Side-chain choices in a minibinder against a DUF4404 protein

The target is a DUF4404 domain-containing protein from unclassified Elusimicrobiota, and the sequence used here may be one domain of it. The site is a mostly helical surface where aromatic residues, leucines and serines lie among charged side chains.

Target sequence: MINETLSKIEAAIAKVKSGNSREKEELVSLLNKLKTELAALPASRLDDAKSIGYFTEAAAHEATRENSSVQLRNLSVSGISYSVKGFEATHPQLVSVVNEICMILARMGI

The binder is a helical miniprotein of 63 residues, with this starting sequence: MDEFEGLTPEQREILREAMKLVREFLERYADGFSRFSPERQRRIYRFLVRAYREEILEEAAQQ

Here is the predicted structure of the unmutated complex.
């Protein structure tokens, strides 16, 4: 269900907002855009949206926890990329937002 | 099984360790993962393992 997916993105935003850097502020802005794009998806794409929410929450957790794992963060980011693969032709704005999120998450050392 | 095809014994060991990391990730985030259908769970697992396999093969090609 889309509401659960939106809740996972909100949880990710809350974890990121506890930081005090420009990268985290930019990530929060992108995560809010992601929420908007996911809320507009048709019912036929809800399973893919669930995958996006699942991996995004995991990536935010790995990017913000103190003893983060580079391998687990990279797996999370790979999962986000997998989840948007079917949207490239029909939802290019969603894919663009996800790509920007993935780039920021790959650069965060936290 | 097909994930191991074309790999050296050393690369197979690396992939086996990577598969442990994939299992660890999916167990750490099991609450959300368990809510996917069994078919989606298998596709996610297979994708993550194949991504590691492709990285192993890419690194070997650069040596």
């Amino acid at each position: 269900m889309i509401n659960e997916t939106l809740s996972k993105i909100e949880a990710a935003i809350a974890k990121v907002k506890s930081g005090n850097s420009r990268e985290k502020e930019e990530l929060v802005s992108l995560l809010n855009k992601l929420k908007t794009e996911l809320a507009a998806l048709p019912a036929s794409r809800l399973d893919d949206a669930k995958s996006i929410g699942y991996f995004t929450e995991a990536a935010a957790h790995e990017a913000t926890r103190e003893n983060s794992s580079v391998q687990l963060r990279n797996l999370s980011v790979s999962g986000i990329s997998y989840s948007v693969k079917g949207f490239e032709a029909t939802h290019p704005q969603l894919v663009s937002v996800v790509n920007e999120i993935c780039m920021i998450l790959a650069r965060m050392g936290i | 099984m097909d994930e191991f095809e074309g790999l050296t014994p050393e690369q197979r060991e690396i992939l086996r360790e990577a598969m442990k990391l994939v299992r660890e990730f999916l167990e750490r985030y099991a609450d959300g993962f368990s809510r996917f259908s069994p078919e989606r769970q298998r596709r996610i697992y297979r994708f993550l393992v194949r991504a590691y396999r492709e990285e192993i093969l890419e690194e070997a090609a650069q040596q």

All structures here are predicted, and variants are judged by a computed interface score, not by measured affinity. Each is made from and compared with the working design, the best sequence so far.

The first variant changes binder Phe36 to Thr. The phenylalanine lies in a loop and rests against target Lys50, Ser51 and Tyr54. By the score the variant is far inferior, and it is set aside. No reliable complex is predicted, which suggests that a small polar side chain cannot cover the surface that the ring does.

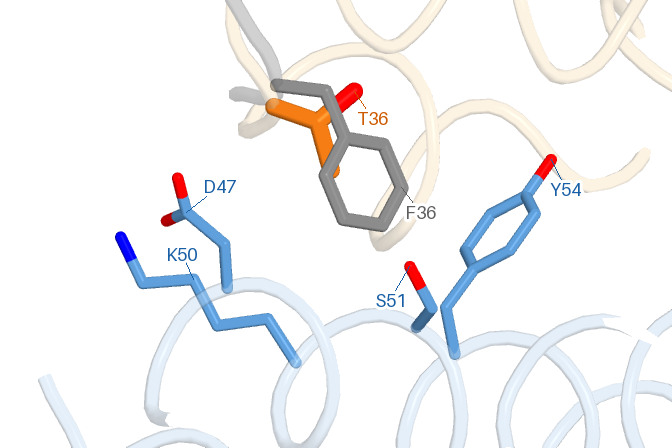
Phe36 to Thr, laid onto the earlier pose, with the old side chain gray, the new one orange, and target Asp47, Lys50, Ser51 and Tyr54 blue. Throughout, dashed lines are the polar contacts of just the one model drawn; the text goes by what most predictions agree on, which may be fewer bonds.

The next variant combines Phe25 to Arg with Phe47 to Leu. In binder helix 1, Phe25 touches target Tyr54, Phe55, Ala58, Leu72, Leu75 and Ser76; in helix 3, Phe47 meets target Ser78 and Tyr82. The pair is far inferior, leaving the binder's placement uncertain. Burying a charge in a largely nonpolar patch is a likely cause, although the ring lost at position 47 may also matter.

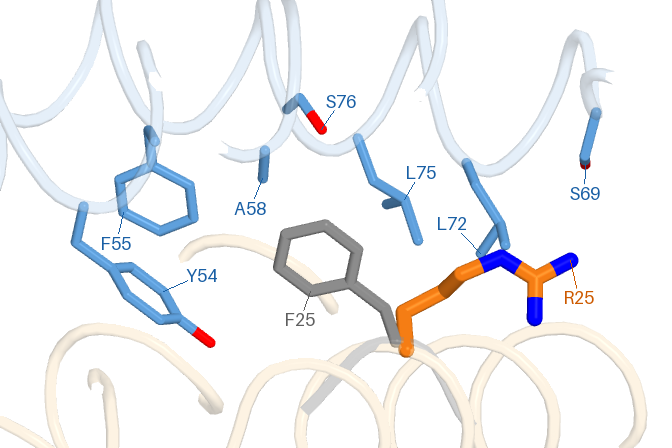
Phe25 to Arg, laid onto the earlier pose near target Tyr54, Phe55, Leu72 and Leu75.

Phe36 to Ile comes with Arg40 to Ala, replacing both the loop's ring and a helix 3 arginine that touches target Asp47 and forms a salt bridge with target Asp48. The score marks this variant as far inferior. It has no dependable pose, and the cost could lie in lost packing, lost charge pairing or both.

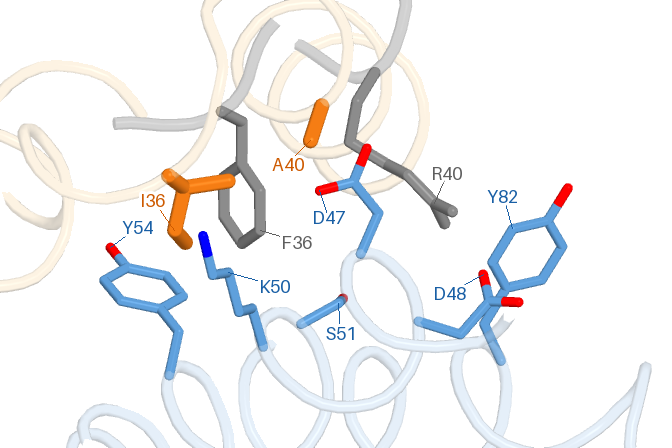
Phe36 to Ile and Arg40 to Ala, with target Asp47, Asp48, Lys50, Ser51 and Tyr54.

Arg23 to Glu and Phe25 to Leu both fall in helix 1. Arg23 makes no lasting contact with the target, whereas Phe25 spans the patch from target Tyr54 to Leu75. This variant is superior by the score and becomes the working design. Leu25 touches only target Leu72, Leu75 and Ser76, and its neighbor Glu24 now reaches Leu72 as well. The smaller hydrophobic residue may let the helix settle more comfortably. Glu23 stays off the interface, but an indirect contribution cannot be excluded.

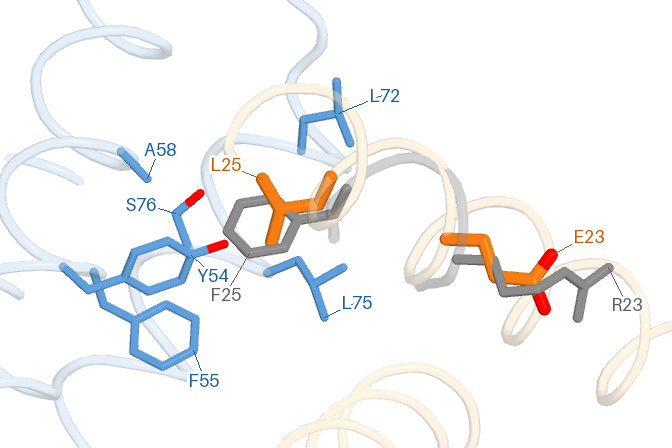
Phe25 to Leu and Arg23 to Glu, with target Phe55, Leu72, Leu75 and Ser76.

Leu21 to Val is then paired with Leu25 to Ile. Both binder leucines lie against target Leu72 and Leu75, and Leu21 also meets target Gln71. The result is far inferior, with no trustworthy model of the complex. Both replacements branch at the beta carbon, which alters their shape and suits a helix less well, so hydrophobicity alone is probably not enough here.

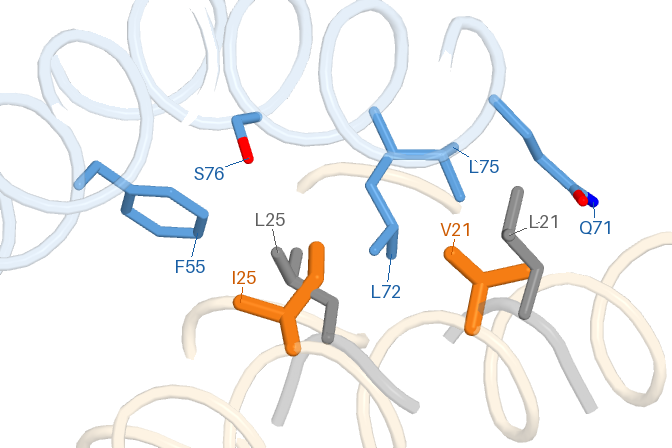
Leu25 to Ile and Leu21 to Val, with target Gln71, Leu72, Leu75 and Ser76.

In helix 3, Arg43 to Lys accompanies Glu55 to Met. The original residues only graze target Tyr82 and Asn74, respectively. By the score this variant is far inferior, and it cannot be placed with confidence. Such faint contacts do not explain so large a loss.

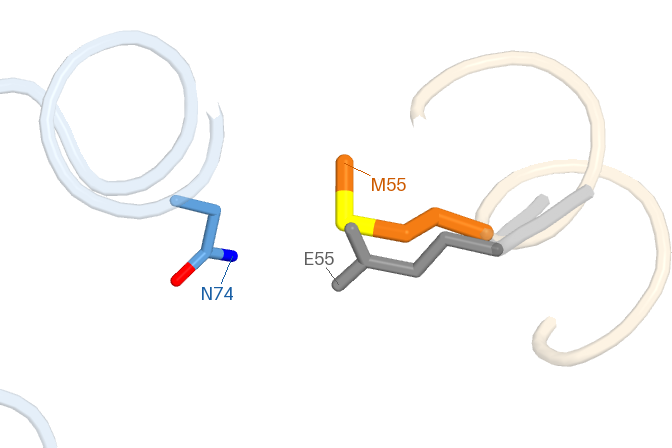
Glu55 to Met, beside target Asn74.

Glu24 to Trp and Leu25 to Thr alter adjacent binder residues that share target Leu72. The combination proves far inferior and yields no reliable pose. Threonine may be too short and polar for the target's leucines, or the bulky tryptophan may crowd them.

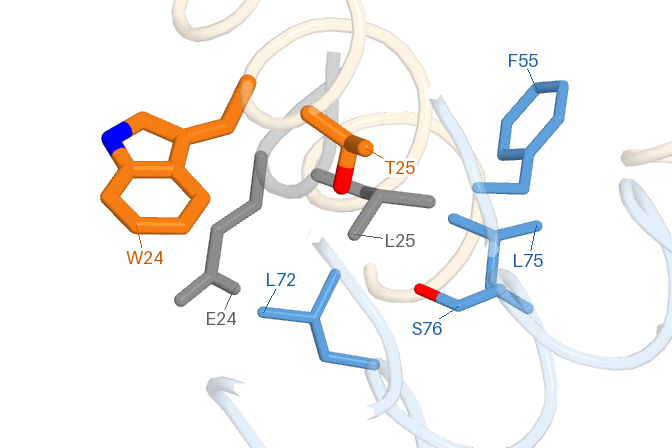
Leu25 to Thr and Glu24 to Trp, with target Phe55, Leu72, Leu75 and Ser76.

Another variant joins Ala18 to Lys, in helix 1, with Phe47 to His. Ala18 has no consistent target partner, while Phe47 lies against target Ser78 and Tyr82. The score rates it superior, and both mutations enter the working design. Lys18 brushes target Gln71, and His47 keeps the contact with Tyr82. Elsewhere, binder Leu21 loses target Leu72 and Leu75, and binder Tyr52 loses target Gln71, so the contacts offer no clear account of the gain. A more polar ring may suit the hydroxyl-bearing residues nearby, but neither mutation can be credited alone.

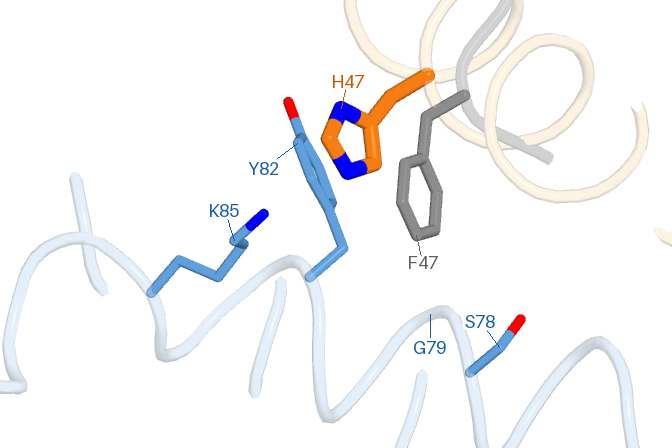
Phe47 to His, with target Ser78, Gly79, Tyr82 and Lys85.

Tyr29 to Ser is a single mutation in the loop after helix 1. The tyrosine nestles against target Tyr54, Ala58, His61 and Glu62, hydrogen bonding to the last two and, through its backbone, to Tyr54. The variant is far inferior by the score, and its pose is uncertain. Serine retains a hydroxyl but presumably cannot reach the same partners or replace the ring's packing.

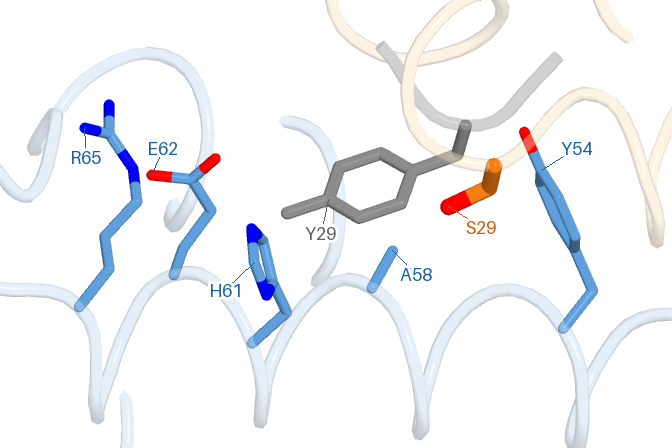
Tyr29 to Ser, with target Tyr54, Ala58, His61 and Glu62.

Leu26 to Asp changes a helix 1 residue that leans on target Tyr54. This too is far inferior, with no dependable complex. Aspartate probably costs twice, by placing a charge against a largely nonpolar ring and by weakening the binder's helix.

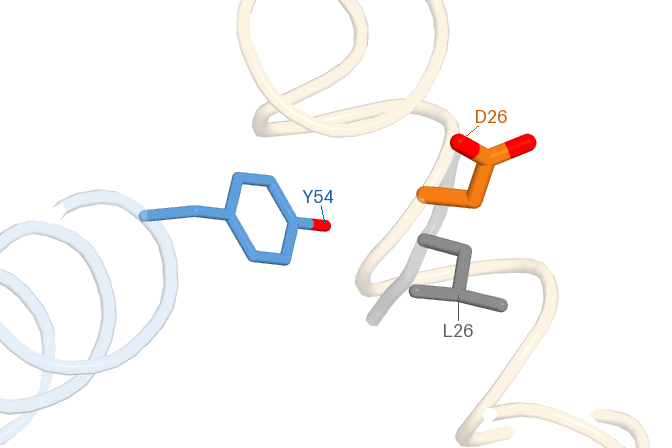
Leu26 to Asp, beside target Tyr54.

Tyr29 to Asn is combined with Arg43 to Val, exchanging the tyrosine bonded to target His61 and Glu62 and the arginine that skims target Tyr82. By the score the pair is far inferior. Asn29 keeps the backbone hydrogen bond and still touches target Tyr54 and Ala58, but loses His61 and Glu62. Val43 remains marginal. New contacts from binder Leu21 and Arg28 to target Leu72 do not make up the difference, and the shorter reach at position 29 is a plausible cause.

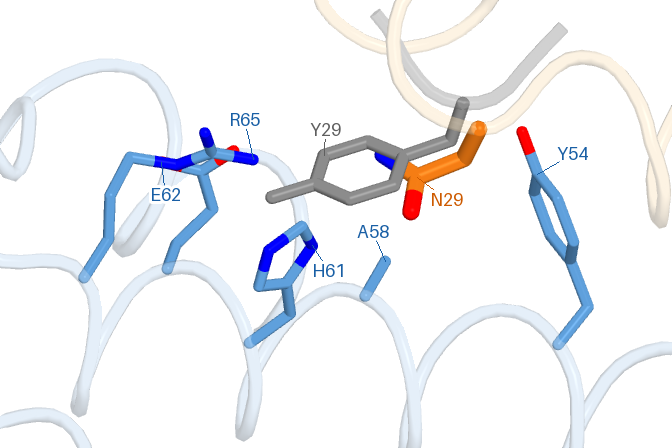
Tyr29 to Asn, with target Tyr54, Ala58, His61 and Glu62.

The same two residues, with the same partners, are next changed by Tyr29 to Phe and Arg43 to Glu. Again the variant is far inferior. Phe29 keeps the backbone bond and lies against target Tyr54, Glu57, Ala58 and His61, but cannot hydrogen bond to His61 or Glu62. This points to a role for the tyrosine hydroxyl. However, Glu43 reverses a charge beside target Tyr82, and binder Leu25 slips off target Ser76, so the hydroxyl's effect is not isolated.

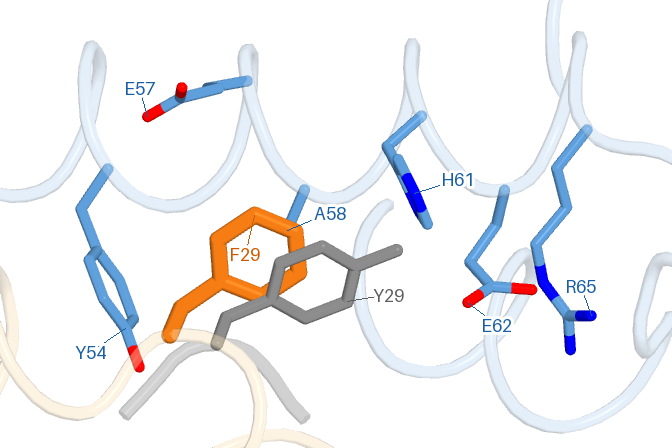
Tyr29 to Phe, with target Tyr54, Glu57, Ala58, His61 and Glu62.

Arg28 to Asp arrives with Phe36 to Tyr. In helix 1, Arg28 forms a salt bridge with target Glu62 while sitting near the like charge of target Arg65; Phe36 covers target Lys50, Ser51 and Tyr54. The score places this variant far below the working design, and no reliable pose emerges. Aspartate may repel Glu62, and the added hydroxyl at position 36 may lack room or a partner.

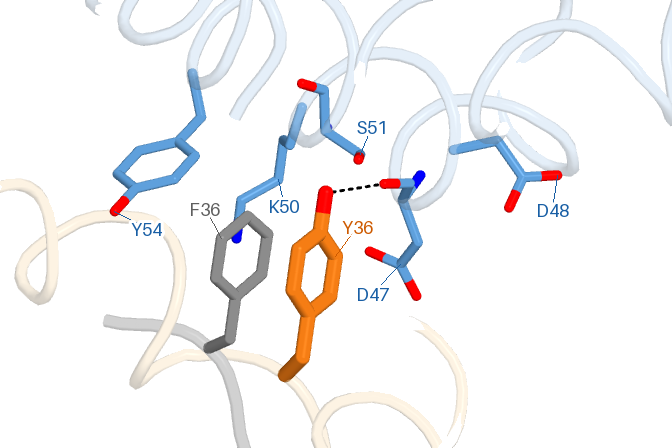
Phe36 to Tyr, with target Asp47, Asp48, Lys50, Ser51 and Tyr54.

Glu24 to Asp shortens a side chain resting on target Leu72, while Arg35 to Pro replaces a helix 2 residue that pairs with target Glu4. Together they are far inferior by the score. Asp24 hardly reaches Leu72, and Pro35 touches target Tyr54 in place of the salt bridge. Binder Arg40 gains a hydrogen bond to target Ser51, but binder Leu25 loses target Ser76. The missing charge pair and proline's constraint on the backbone may both contribute.

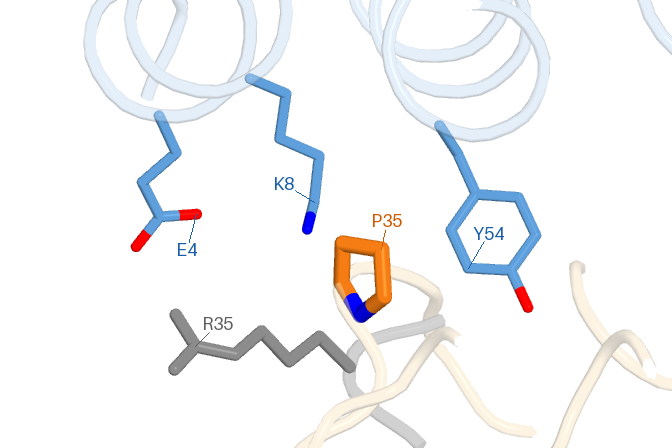
Arg35 to Pro, with target Glu4, Lys8 and Tyr54.

Phe36 to Val and Arg43 to Thr replace the ring over target Lys50, Ser51 and Tyr54 and the arginine at the edge of target Tyr82. The outcome is a far inferior variant. Neither new residue holds a contact, binder Arg35 comes close to the like charge of target Lys8, and binder Leu25 leaves target Ser76. Valine seems too short to fill the ring's place, in keeping with the threonine and isoleucine variants at position 36.

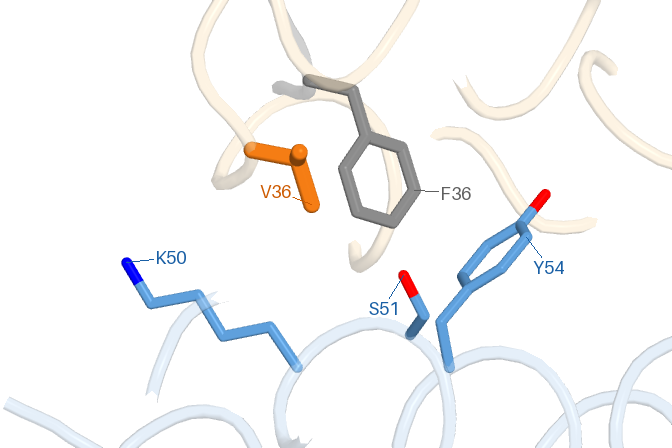
Phe36 to Val, with target Lys50, Ser51 and Tyr54.

Leu21 to Ala is tried with Arg28 to Glu. In the working design, Leu21 touches target Gln71 and Arg28 pairs with target Glu62. This variant is far inferior by the score. Ala21 still meets Gln71, but Glu28 finds no partner, binder Tyr29 loses its packing against Glu62, and binder Leu25 loses target Ser76. Both acidic replacements at position 28 fare poorly, which suggests that the salt bridge is useful, though each comes with a second mutation.

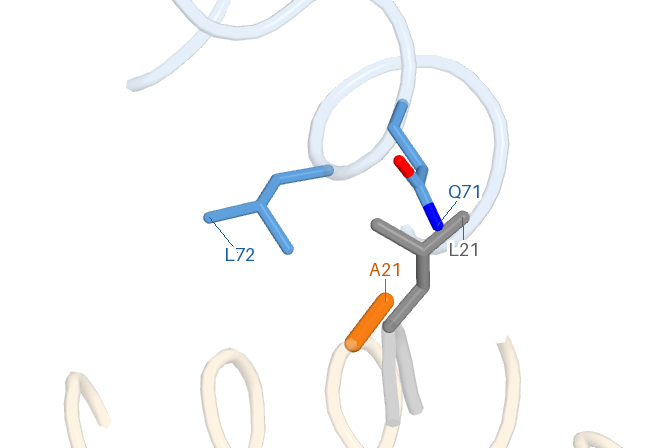
Leu21 to Ala, with target Gln71 and Leu72.

Ala51 to Tyr changes a helix 3 residue that has no regular contact with the target. By the score the variant is superior, and the mutation is kept. Tyr51 lies against target Leu75 and Ser78, and binder His47, one turn away, now hydrogen bonds to both the side chain and the backbone of Ser78. The gain belongs to this one mutation, probably because the ring fills space that alanine leaves open and helps position the histidine.

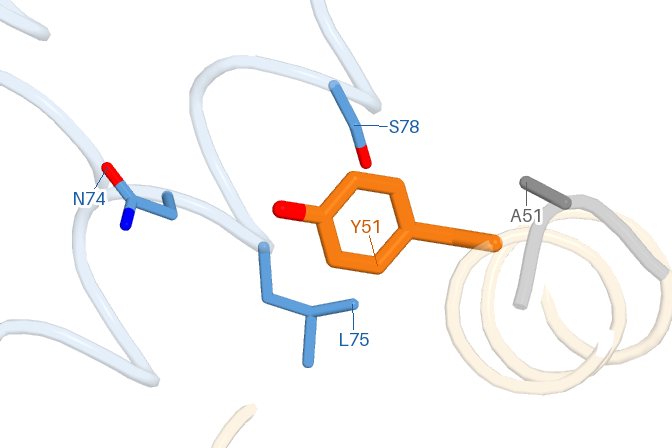
Ala51 to Tyr, with target Asn74, Leu75 and Ser78.

This variant is the best of the series, far superior to the starting design by the score and with a confidently predicted interface. It carries Ala18 to Lys, Arg23 to Glu, Phe25 to Leu, Phe47 to His and Ala51 to Tyr.

Final sequence: MDEFEGLTPEQREILREKMKLVEELLERYADGFSRFSPERQRRIYRHLVRYYREEILEEAAQQ

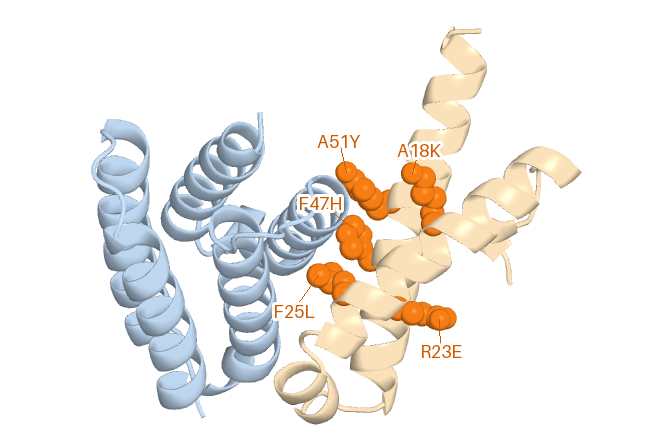
The final complex, with the target pale blue, the binder pale orange and the side chains that differ from the start as orange spheres.

The predictions favor a binder that surrounds target Tyr54 with nonpolar and aromatic side chains, here Leu26, Tyr29, Phe33 and Phe36. Single mutations support the importance of positions 26, 29 and 36, while position 33 is untested. Tyrosine does best at 29, where it both packs and hydrogen bonds to target His61 and Glu62, and phenylalanine does best at 36. Along the target helix bearing Leu72, Leu75 and Ser78, the favored binder has leucine at 25, tyrosine at 51 and histidine at 47, with the clearest evidence for Tyr51. Binder arginines at 28, 35 and 40 complete the modelled interface by pairing with acidic target residues.

The predictions disfavor small side chains at binder positions 29 and 36 and aspartate at 26. With less certainty, because the mutations come in pairs, they also argue against charged or beta-branched residues at 25, against removing the salt-bridging arginines, and against treating a lightly engaged residue such as binder Arg43 as free to change.